The target is a disease resistance N-terminal domain-containing protein from the grasses (Poaceae), possibly just one domain of it.

Target sequence: MEAALVTVATGVLKPVLGKLATLLGDEYKRFKGVRKEIRSLTHELAAMEAFLLKMSEEEEDLNVQDKVWMNEVRELSYDMEDAIDDFMQSVGDKEEKPDGFIDKIKSIL

Starting nanobody binder, numbered sequentially along its chain: QVQLQESGGGLVQAGGSLRLSCAASGSTVSDYQTTWYRQAPGKQREWVATMNPGGYTMYASSVEGRFTLSRDNAKNTVYLQMNSLKPEDTAVYYCNLWVDDRNYWGQGTQVTVSS

A model of the two together, with the target as the first chain:
Amino acid sequence: MEAALVTVATGVLKPVLGKLATLLGDEYKRFKGVRKEIRSLTHELAAMEAFLLKMSEEEEDLNVQDKVWMNEVRELSYDMEDAIDDFMQSVGDKEEKPDGFIDKIKSIL
Amino acid sequence: QVQLQESGGGLVQAGGSLRLSCAASGSTVSDYQTTWYRQAPGKQREWVATMNPGGYTMYASSVEGRFTLSRDNAKNTVYLQMNSLKPEDTAVYYCNLWVDDRNYWGQGTQVTVSS
């Protein structure tokens, strides 16, 4: 069960990283402040993923604090994905608020 | 059933180039996120680069501008072109494919960069 929890936590980070890669594409290139924050965020999320992968390799007995931290990563990942989806929709609706998106991402971290 | 095989590693002098390949079977690389990691002896596995299904790429700051991801869908293979190699790039390089909430790994390919 602990191994399944680690697998789920890493699974939610992968979609966030994939969506951040899309925000670095040509469709969003004009938002220079967003691009800067995405690069910083990507490194933080990649570090979290690397640590989760290490935990899955060291398995056996996850303690209570490990489980709490993994659940916080799950919640952070859901919040990040929602913020990214809202920003992408705002660009499609021509109501983009790039500073609001940046503030939201910083508040999640 | 998903299997990944890395190849293309070897010994190269600093400033040189190598192209790593990750050939997949049992799944289609263009449908899923592909990631390269590397691990030097005594160190934790380090993220190198990611390509999402849409073909968008991201790179670790230590390799950006020197490494390039690409893929050949007809060969079901992802490539990591490594240019301007440095001794600190010495590591075992691992390909990862994320399919339906599961991580699949190759066996790794050794890259050794001599000065």
């Amino acid at each position: 069960m602990e191994a399944a929890l680690v697998t789920v936590a890493t699974g939610v980070l992968k979609p966030v990283l994939g969506k951040l890669a899309t925000l670095l594409g040509d469709e969003y290139k004009r938002f220079k402040g967003v691009r800067k924050e995405i690069r910083s965020l990507t490194h933080e999320l990649a570090a979290m993923e690397a640590f989760l992968l290490k935990m899955s390799e060291e398995e056996e007995d996850l303690n209570v604090q490990d489980k709490v931290w993994m659940n916080e990563v799950r919640e952070l990942s859901y919040d990040m994905e929602d913020a990214i989806d809202d920003f992408m929709q705002s660009v499609g609706d021509k109501e983009e608020k790039p500073d609001g998106f940046i503030d939201k991402i910083k508040s999640i971290l | 059933q998903v299997q990944l095989q890395e190849s293309g590693g070897g010994l190269v002098q600093a400033g040189g180039s190598l192209r790593l390949s990750c050939a997949a079977s049992g799944s289609t690389v263009s449908d899923y996120q592909t990631t390269w990691y590397r691990q030097a002896p005594g160190k934790q596995r380090e993220w190198v680069a990611t390509m999402n299904p849409g073909g968008y790429t991201m790179y670790a700051s230590s390799v950006e501008g020197r490494f390039t991801l690409s893929r050949d869908n007809a060969k079901n293979t992802v490539y990591l072109q490594m240019n301007s190699l440095k001794p600190e790039d010495t590591a075992v390089y691992y390909c990862n494919l994320w399919v339906d909430d599961r991580n699949y790994w190759g066996q790794g390919t050794q890259v050794t960069v001599s000065s």

Every structure and outcome here reflects how a computer model sees the interface, and none is a laboratory measurement.

## Candidate 1

What happens when the binder takes p.Asn52Gln and p.Tyr56Trp in CDR2, with p.Asn96Ser in CDR3?

Prediction: It is predicted to bind far worse than the starting design, which remains the incumbent. Originally, Asn52 hydrogen-bonds to the target's Gly18 backbone and Thr22, Tyr56 rests on target Ala21, Thr22 and Gly25, and Asn96 hydrogen-bonds to target Lys14. The candidate has no reliable pose, perhaps because hydrogen bonds are sensitive to side-chain length.

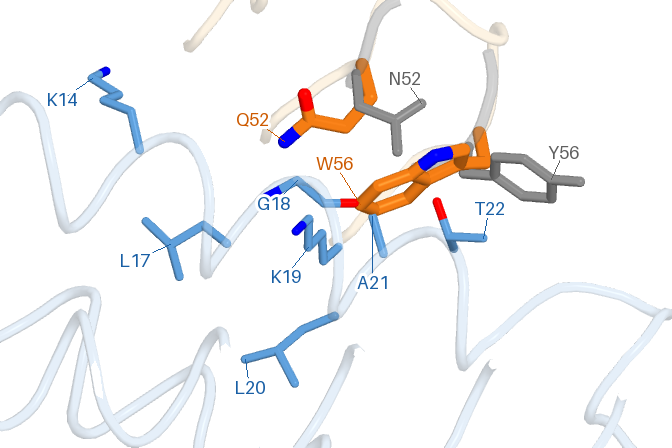
Changes p.Tyr56Trp and p.Asn52Gln overlaid on the earlier pose, with old side chains gray, new ones orange, and target residues, including Gly18, Ala21 and Thr22, blue. Here and below, any dashes link polar atoms that lie close in one sampled model; only those that persist from model to model count as bonds in the text.

## Candidate 2

How does the binder fare with p.Tyr56His and p.Met58Ile, both in CDR2?

Prediction: Predicted affinity is much higher, and this candidate becomes the incumbent. His56 keeps tyrosine's contacts with target Ala21 and Thr22 but lets go of Gly25. Ile58, like methionine, lies against target Leu20, Ala21, Leu24 and Thr42, though it no longer reaches Leu17. Lost contacts do not explain a gain. More compact side chains may sit better against these helices, but neither change is tested alone.

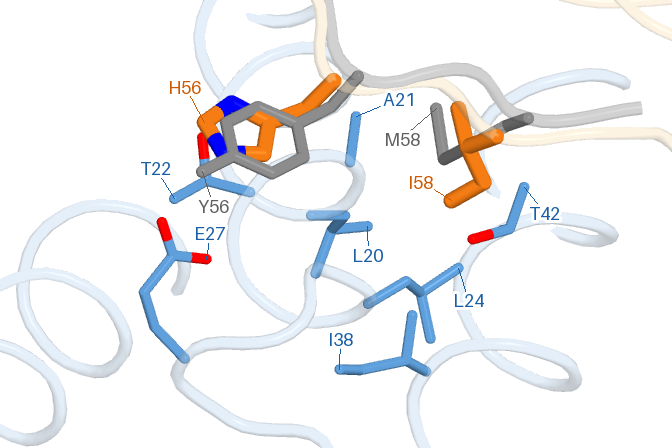
Changes p.Met58Ile and p.Tyr56His beside target Leu20, Ala21, Thr22, Leu24 and Thr42.

## Candidate 3

With His56 and Ile58 carried forward, what do p.Thr35Gln in CDR1 and p.Ile58His in CDR2 do?

Prediction: They leave predicted affinity far lower than the incumbent's. Binder Thr35 only grazes target Lys14, whereas Ile58 occupies a largely nonpolar patch. No dependable pose emerges. A polar ring may suit that patch poorly, or the longer glutamine may crowd its surroundings.

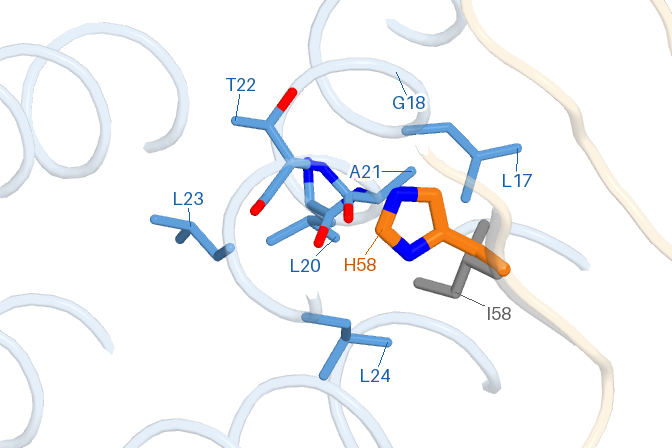
Change p.Ile58His overlaid on the earlier pose near target Leu20, Ala21 and Leu24.

## Candidate 4

What about p.Thr57Asn in CDR2 together with p.Asn103Ser in CDR3?

Prediction: This pair is predicted to bind much worse. In the incumbent, Thr57 brushes target Ala21 and Leu24, and Asn103 hydrogen-bonds to target Lys14. Serine may be too short to reach the target, but the candidate cannot be placed with confidence, so the cause stays open.

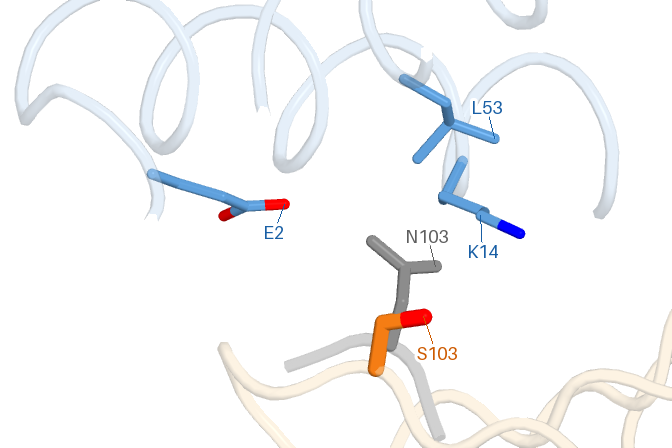
Change p.Asn103Ser overlaid on the earlier pose near target Lys14 and Leu53.

## Candidate 5

Suppose p.Asn52Gln in CDR2 comes with p.Trp98Glu and p.Asp101Asn in CDR3: what follows?

Prediction: Much lower affinity is predicted. The incumbent's Trp98 covers target Gly11, Lys14 and Pro15, while Asp101 scarcely meets target Thr7. The new pose is uncertain. Glutamate could in principle pair with lysine, but it lacks the broad ring, and glutamine again puts the hydrogen bonds of binder position 52 at risk.

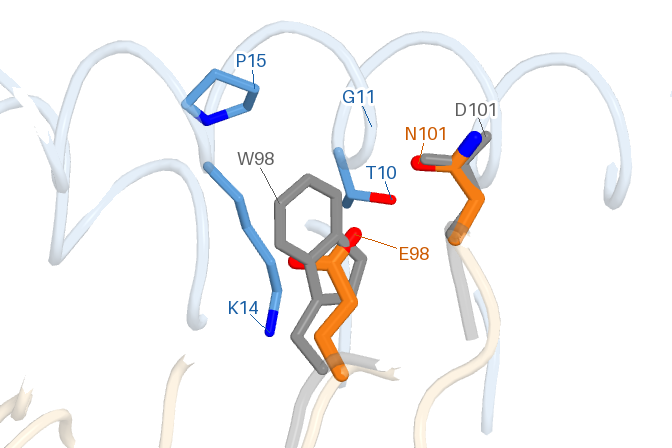
Changes p.Trp98Glu and p.Asp101Asn with target Gly11, Lys14 and Pro15.

## Candidate 6

How do two hydrophobic changes, p.Gln33Val in CDR1 and p.Asn52Leu in CDR2, compare with the incumbent?

Prediction: The candidate is predicted to bind far worse. The incumbent's Gln33 hydrogen-bonds to the backbone of target Lys14, and Asn52 to target Gly18 and Thr22. Hydrocarbon side chains can make none of these bonds, which plausibly explains why no clear pose is found.

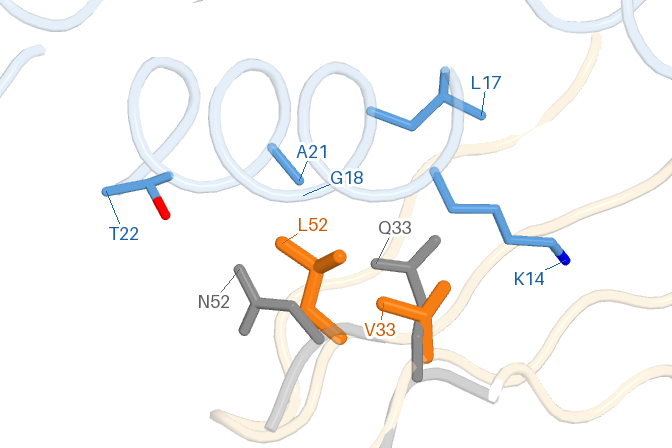
Changes p.Asn52Leu and p.Gln33Val beside target Lys14, Gly18 and Thr22.

## Candidate 7

What if p.His56Tyr restores the original CDR2 residue while p.Asn103Glu adds a charge to CDR3?

Prediction: Predicted affinity is lower by a wide margin. The changes replace His56, on target Ala21 and Thr22, and Asn103, bonded to target Lys14. One might expect a salt bridge from glutamate, but there is no trustworthy pose to support it. Tyrosine allows a pose in the starting design, so the reversal alone may not be the whole story.

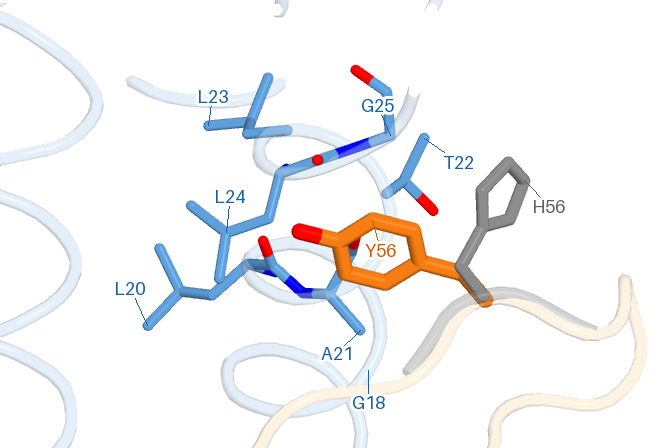
Change p.His56Tyr overlaid on the earlier pose near target Ala21, Thr22 and Gly25.

## Candidate 8

Where do p.His56Thr and p.Ile58Phe in CDR2, plus p.Trp98Tyr in CDR3, leave the binder?

Prediction: It is predicted to bind much worse than the incumbent. All three original side chains pack against the target, His56 and Ile58 around its Ala21 and Trp98 around its Lys14. The candidate's placement is unresolved. Phenylalanine is hydrophobic, but its rigid ring may be too bulky for isoleucine's place.

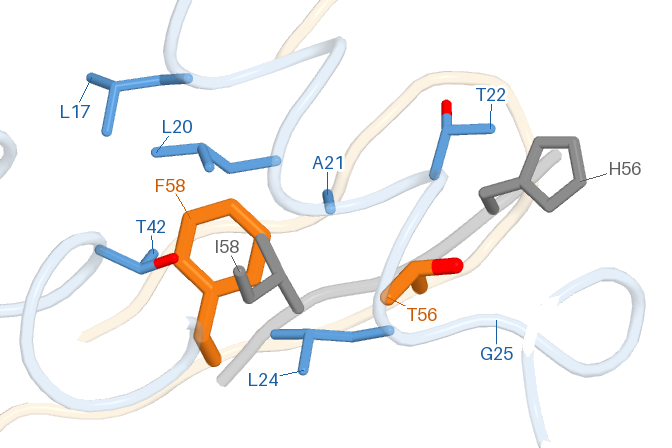
Changes p.Ile58Phe and p.His56Thr with target Leu20, Ala21, Thr22, Leu24 and Thr42.

## Candidate 9

What comes of replacing two threonines, through p.Thr35Val in CDR1 and p.Thr57Gln in CDR2?

Prediction: The result is far lower predicted affinity. Binder Thr35 only skims target Lys14, and Thr57 target Ala21 and Leu24, yet the candidate has no convincing pose. Such faint contacts do not explain the loss; the threonines may instead help shape the binder.

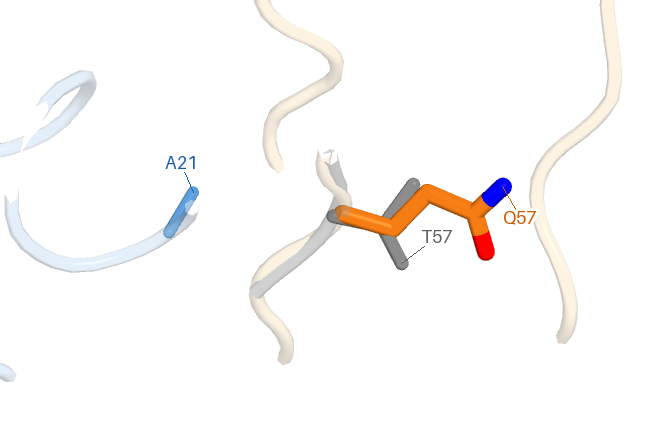
Change p.Thr57Gln overlaid on the earlier pose beside target Ala21.

## Candidate 10

How does CDR2 respond to p.Thr50Ile and p.Asn52Arg?

Prediction: The binder is predicted to bind far worse. Its Thr50 lies at the edge of contact with target Leu17, and Asn52 sits against target Gly18. No firm pose results. Glycine has no side chain and invites a close approach, which a long, charged arginine might obstruct.

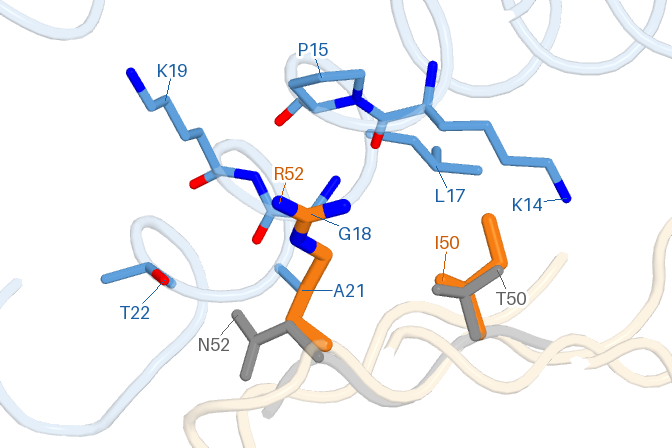
Changes p.Asn52Arg and p.Thr50Ile overlaid on the earlier pose near target Leu17, Gly18 and Thr22.

## Candidate 11

What is the effect of p.His56Leu in CDR2 with p.Trp98Tyr in CDR3?

Prediction: Predicted affinity is lower, and the incumbent stays. Leu56 touches target Ala21 and Thr22, just as histidine does. Tyr98 keeps target Gly11 and Lys14 and adds a hydrogen bond to the Gly11 backbone, but loses tryptophan's contact with Pro15. The new bond may not repay the smaller ring, or leucine may be responsible. Since a pose survives here, Tyr98 alone probably does not account for candidate 8.

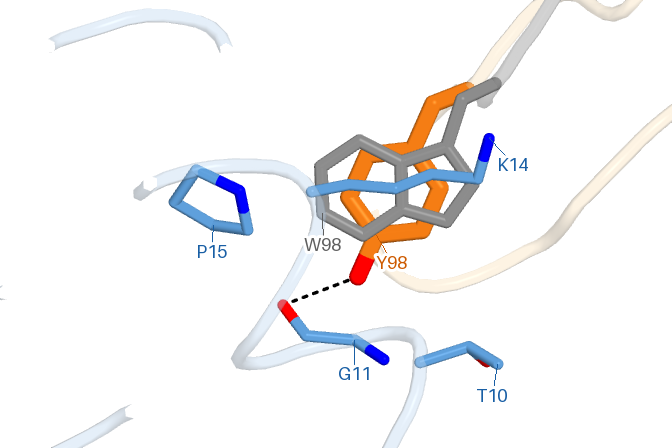
Change p.Trp98Tyr beside target Gly11, Lys14 and Pro15.

## Candidate 12

What happens when one CDR2 residue grows and another shrinks, with p.Thr50Trp and p.Asn52Gly?

Prediction: This combination is predicted to bind much worse. Glycine removes the side chain that bonds to target Gly18 and Thr22, while tryptophan adds bulk where threonine just reaches target Leu17. Either could explain the lack of a settled pose.

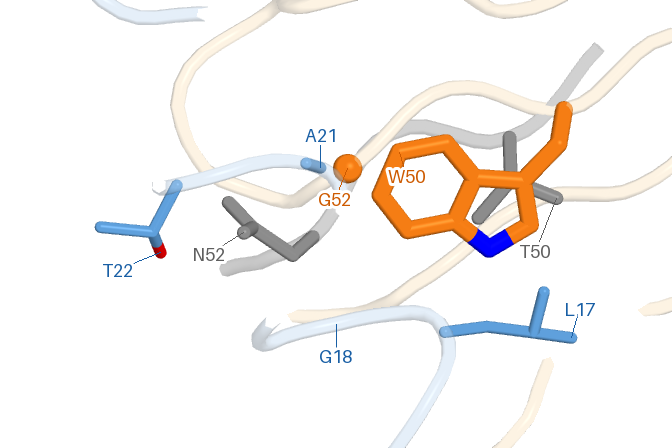
Changes p.Thr50Trp and p.Asn52Gly with target Leu17, Gly18 and Thr22.

## Candidate 13

How about p.Thr57Phe and p.Ile58Asp in CDR2, joined by p.Asp101Thr in CDR3?

Prediction: Affinity is predicted to be far lower. The incumbent's Thr57 and Asp101 are marginal contacts, but Ile58 nestles against target Leu20 and Leu24. Burying a charge among leucines is usually costly, making aspartate a likely suspect, though the modelled pose is too doubtful to tell.

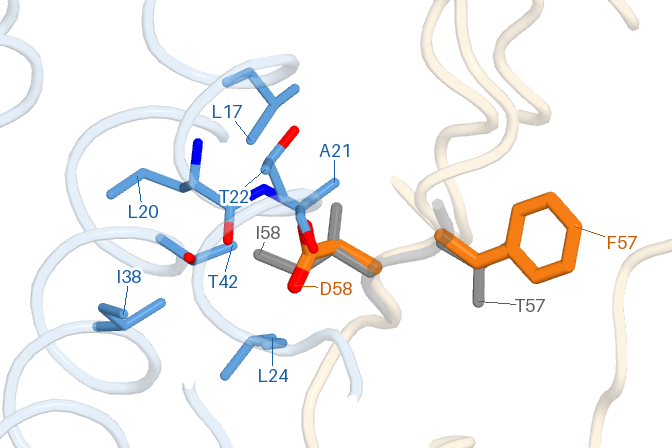
Changes p.Ile58Asp and p.Thr57Phe overlaid on the earlier pose near target Leu20, Ala21 and Leu24.

## Candidate 14

What do p.Thr35Gln in CDR1 and p.Trp98Val in CDR3 do together?

Prediction: They give much lower predicted affinity, without a credible pose. Valine probably cannot span target Gly11, Lys14 and Pro15 as tryptophan does. Binder Gln35, replacing a light contact with target Lys14, also appears in candidate 3 and may share the responsibility.

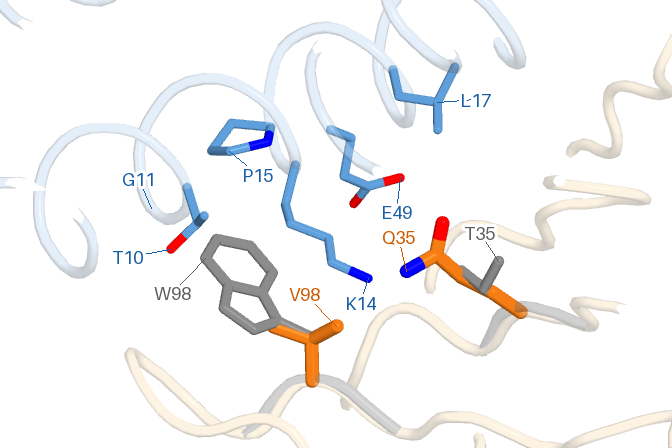
Changes p.Trp98Val and p.Thr35Gln overlaid on the earlier pose near target Gly11, Lys14 and Pro15.

## Candidate 15

What should we expect from p.Thr35Ile in CDR1 and p.Ile58Leu in CDR2?

Prediction: The candidate is predicted to bind far worse, and its pose is indeterminate. Leucine is as hydrophobic as isoleucine but branches differently, so it might fit less well against target Ala21 and Thr42. Alternatively, binder position 35, near target Lys14, may need its small polar threonine.

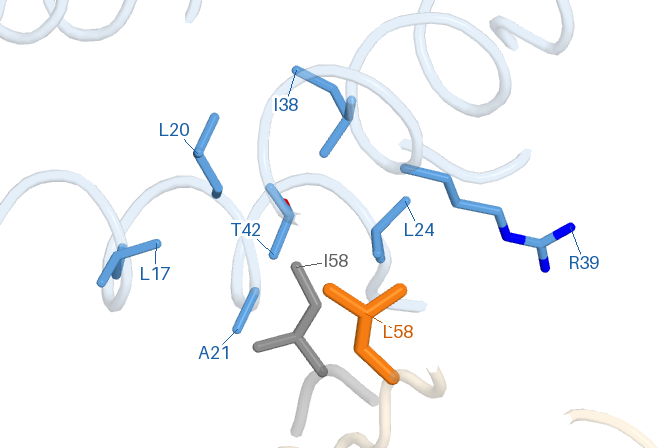
Change p.Ile58Leu with target Leu20, Ala21, Leu24 and Thr42.

## Candidate 16

What follows from one change per loop: p.Gln33Trp in CDR1, p.Ile58Pro in CDR2 and p.Trp98Phe in CDR3?

Prediction: Predicted affinity ends up much lower, with no secure placement on the target. Tryptophan is unlikely to reproduce Gln33's bond to the target Lys14 backbone, proline may distort the binder where Ile58 packs, and phenylalanine offers target Gly11 and Pro15 a smaller ring. These effects cannot be separated.

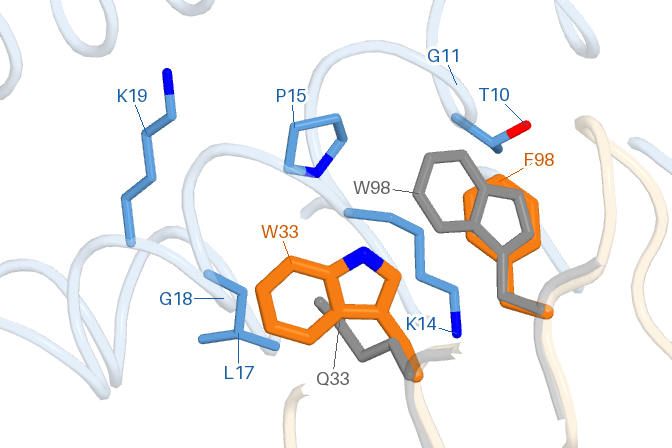
Changes p.Gln33Trp and p.Trp98Phe overlaid on the earlier pose near target Gly11, Lys14, Pro15 and Gly18.

## Candidate 17

How does p.Thr35Gln in CDR1 fare alongside p.His56Lys in CDR2?

Prediction: The pair is predicted to bind much worse, and the model cannot settle on a pose. The incumbent's His56 meets uncharged target Ala21 and Thr22, which offer lysine no salt bridge. Still, every candidate with Gln35 fares this way, so lysine need not be the cause.

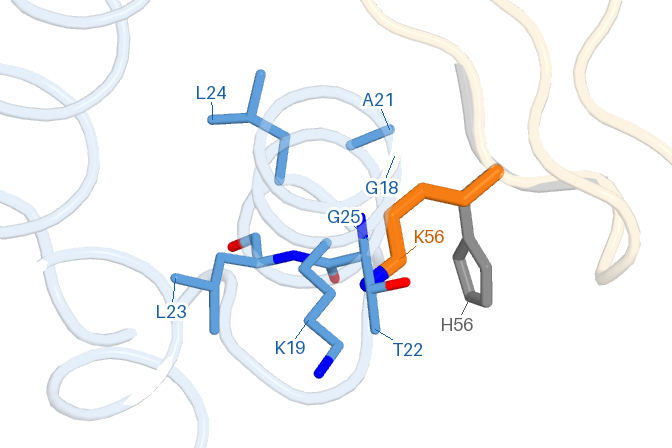
Change p.His56Lys overlaid on the earlier pose near target Ala21 and Thr22.

## Candidate 18

What results from p.His56Asn in CDR2 with p.Asp101Asn and p.Asn103Trp in CDR3?

Prediction: Predicted affinity is far higher, and this candidate replaces the incumbent. Asn56 preserves the contacts with target Ala21 and Thr22. Neutral Asn101 packs against target Thr7, which aspartate hardly reaches. Trp103 gives up asparagine's hydrogen bond to target Lys14 and instead spreads across target Thr10, Glu49 and Leu53.

Elsewhere, binder Trp47 shifts from target Thr42 to His43, the backbone of binder Tyr59 hydrogen-bonds to that histidine, and binder Trp98 gains target Thr10. Binder Tyr37 loses its bond to target Lys14, and binder Ile58 leaves target Leu24. The new ring, bridging two target helices, is a plausible source of the gain, but the three changes arrive together.

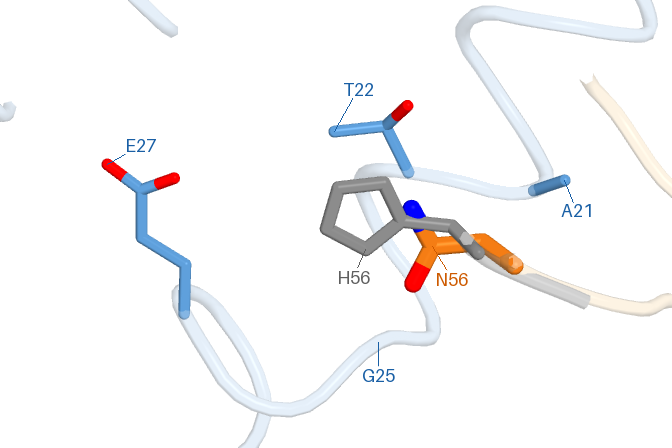
Change p.His56Asn beside target Ala21, Thr22 and Gly25.

## What the predictions favor

Candidate 18 is the best design overall, with a confidently modelled interface and far higher predicted affinity than the start. It carries p.Tyr56Asn, p.Met58Ile, p.Asp101Asn and p.Asn103Trp.

Final binder sequence: QVQLQESGGGLVQAGGSLRLSCAASGSTVSDYQTTWYRQAPGKQREWVATMNPGGNTIYASSVEGRFTLSRDNAKNTVYLQMNSLKPEDTAVYYCNLWVDNRWYWGQGTQVTVSS

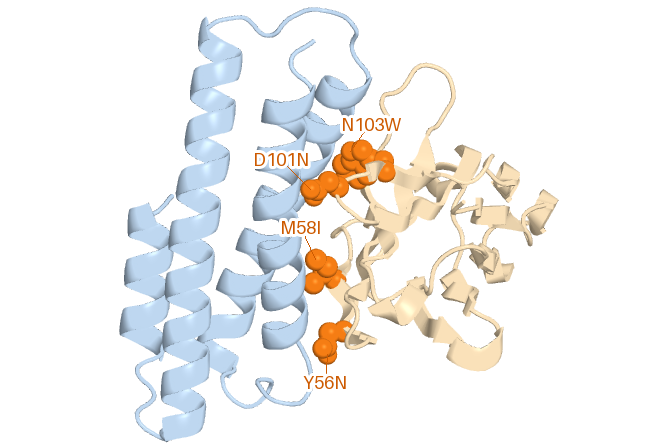
The whole final complex, with the target pale blue, the binder pale orange and side chains that differ from the start as orange spheres.

The predictions favor broad aromatic rings in CDR3, with Trp98 on target Thr10 and Lys14 and Trp103 on target Thr10, Glu49 and Leu53, plus neutral Asn101 at target Thr7. Farther along the target, they favor binder amides, Gln33 and Asn52, bonding to its Gly18 backbone, with Asn52 also bonding to its Thr22. Beside these, compact side chains do well: polar Asn56 on target Ala21 and Thr22, and hydrophobic Ile58 on target Ala21 and Thr42.

The binder's framework completes the interface. Tyr37 hydrogen-bonds to target Glu49 and joins Trp105 on target Leu53, Trp47 covers target His43 and Ala46, and Arg45 and Glu64 form salt bridges with target Glu57 and Arg39, respectively.

Because every candidate combines changes, the cautions are inferences. The predictions argue against replacing binder Gln33 or Asn52, shrinking Trp98, or putting charge, rings or even leucine in place of Ile58. They also favor keeping binder Thr35, Thr50 and Thr57: these make little contact, yet every candidate that alters one is predicted to bind far worse.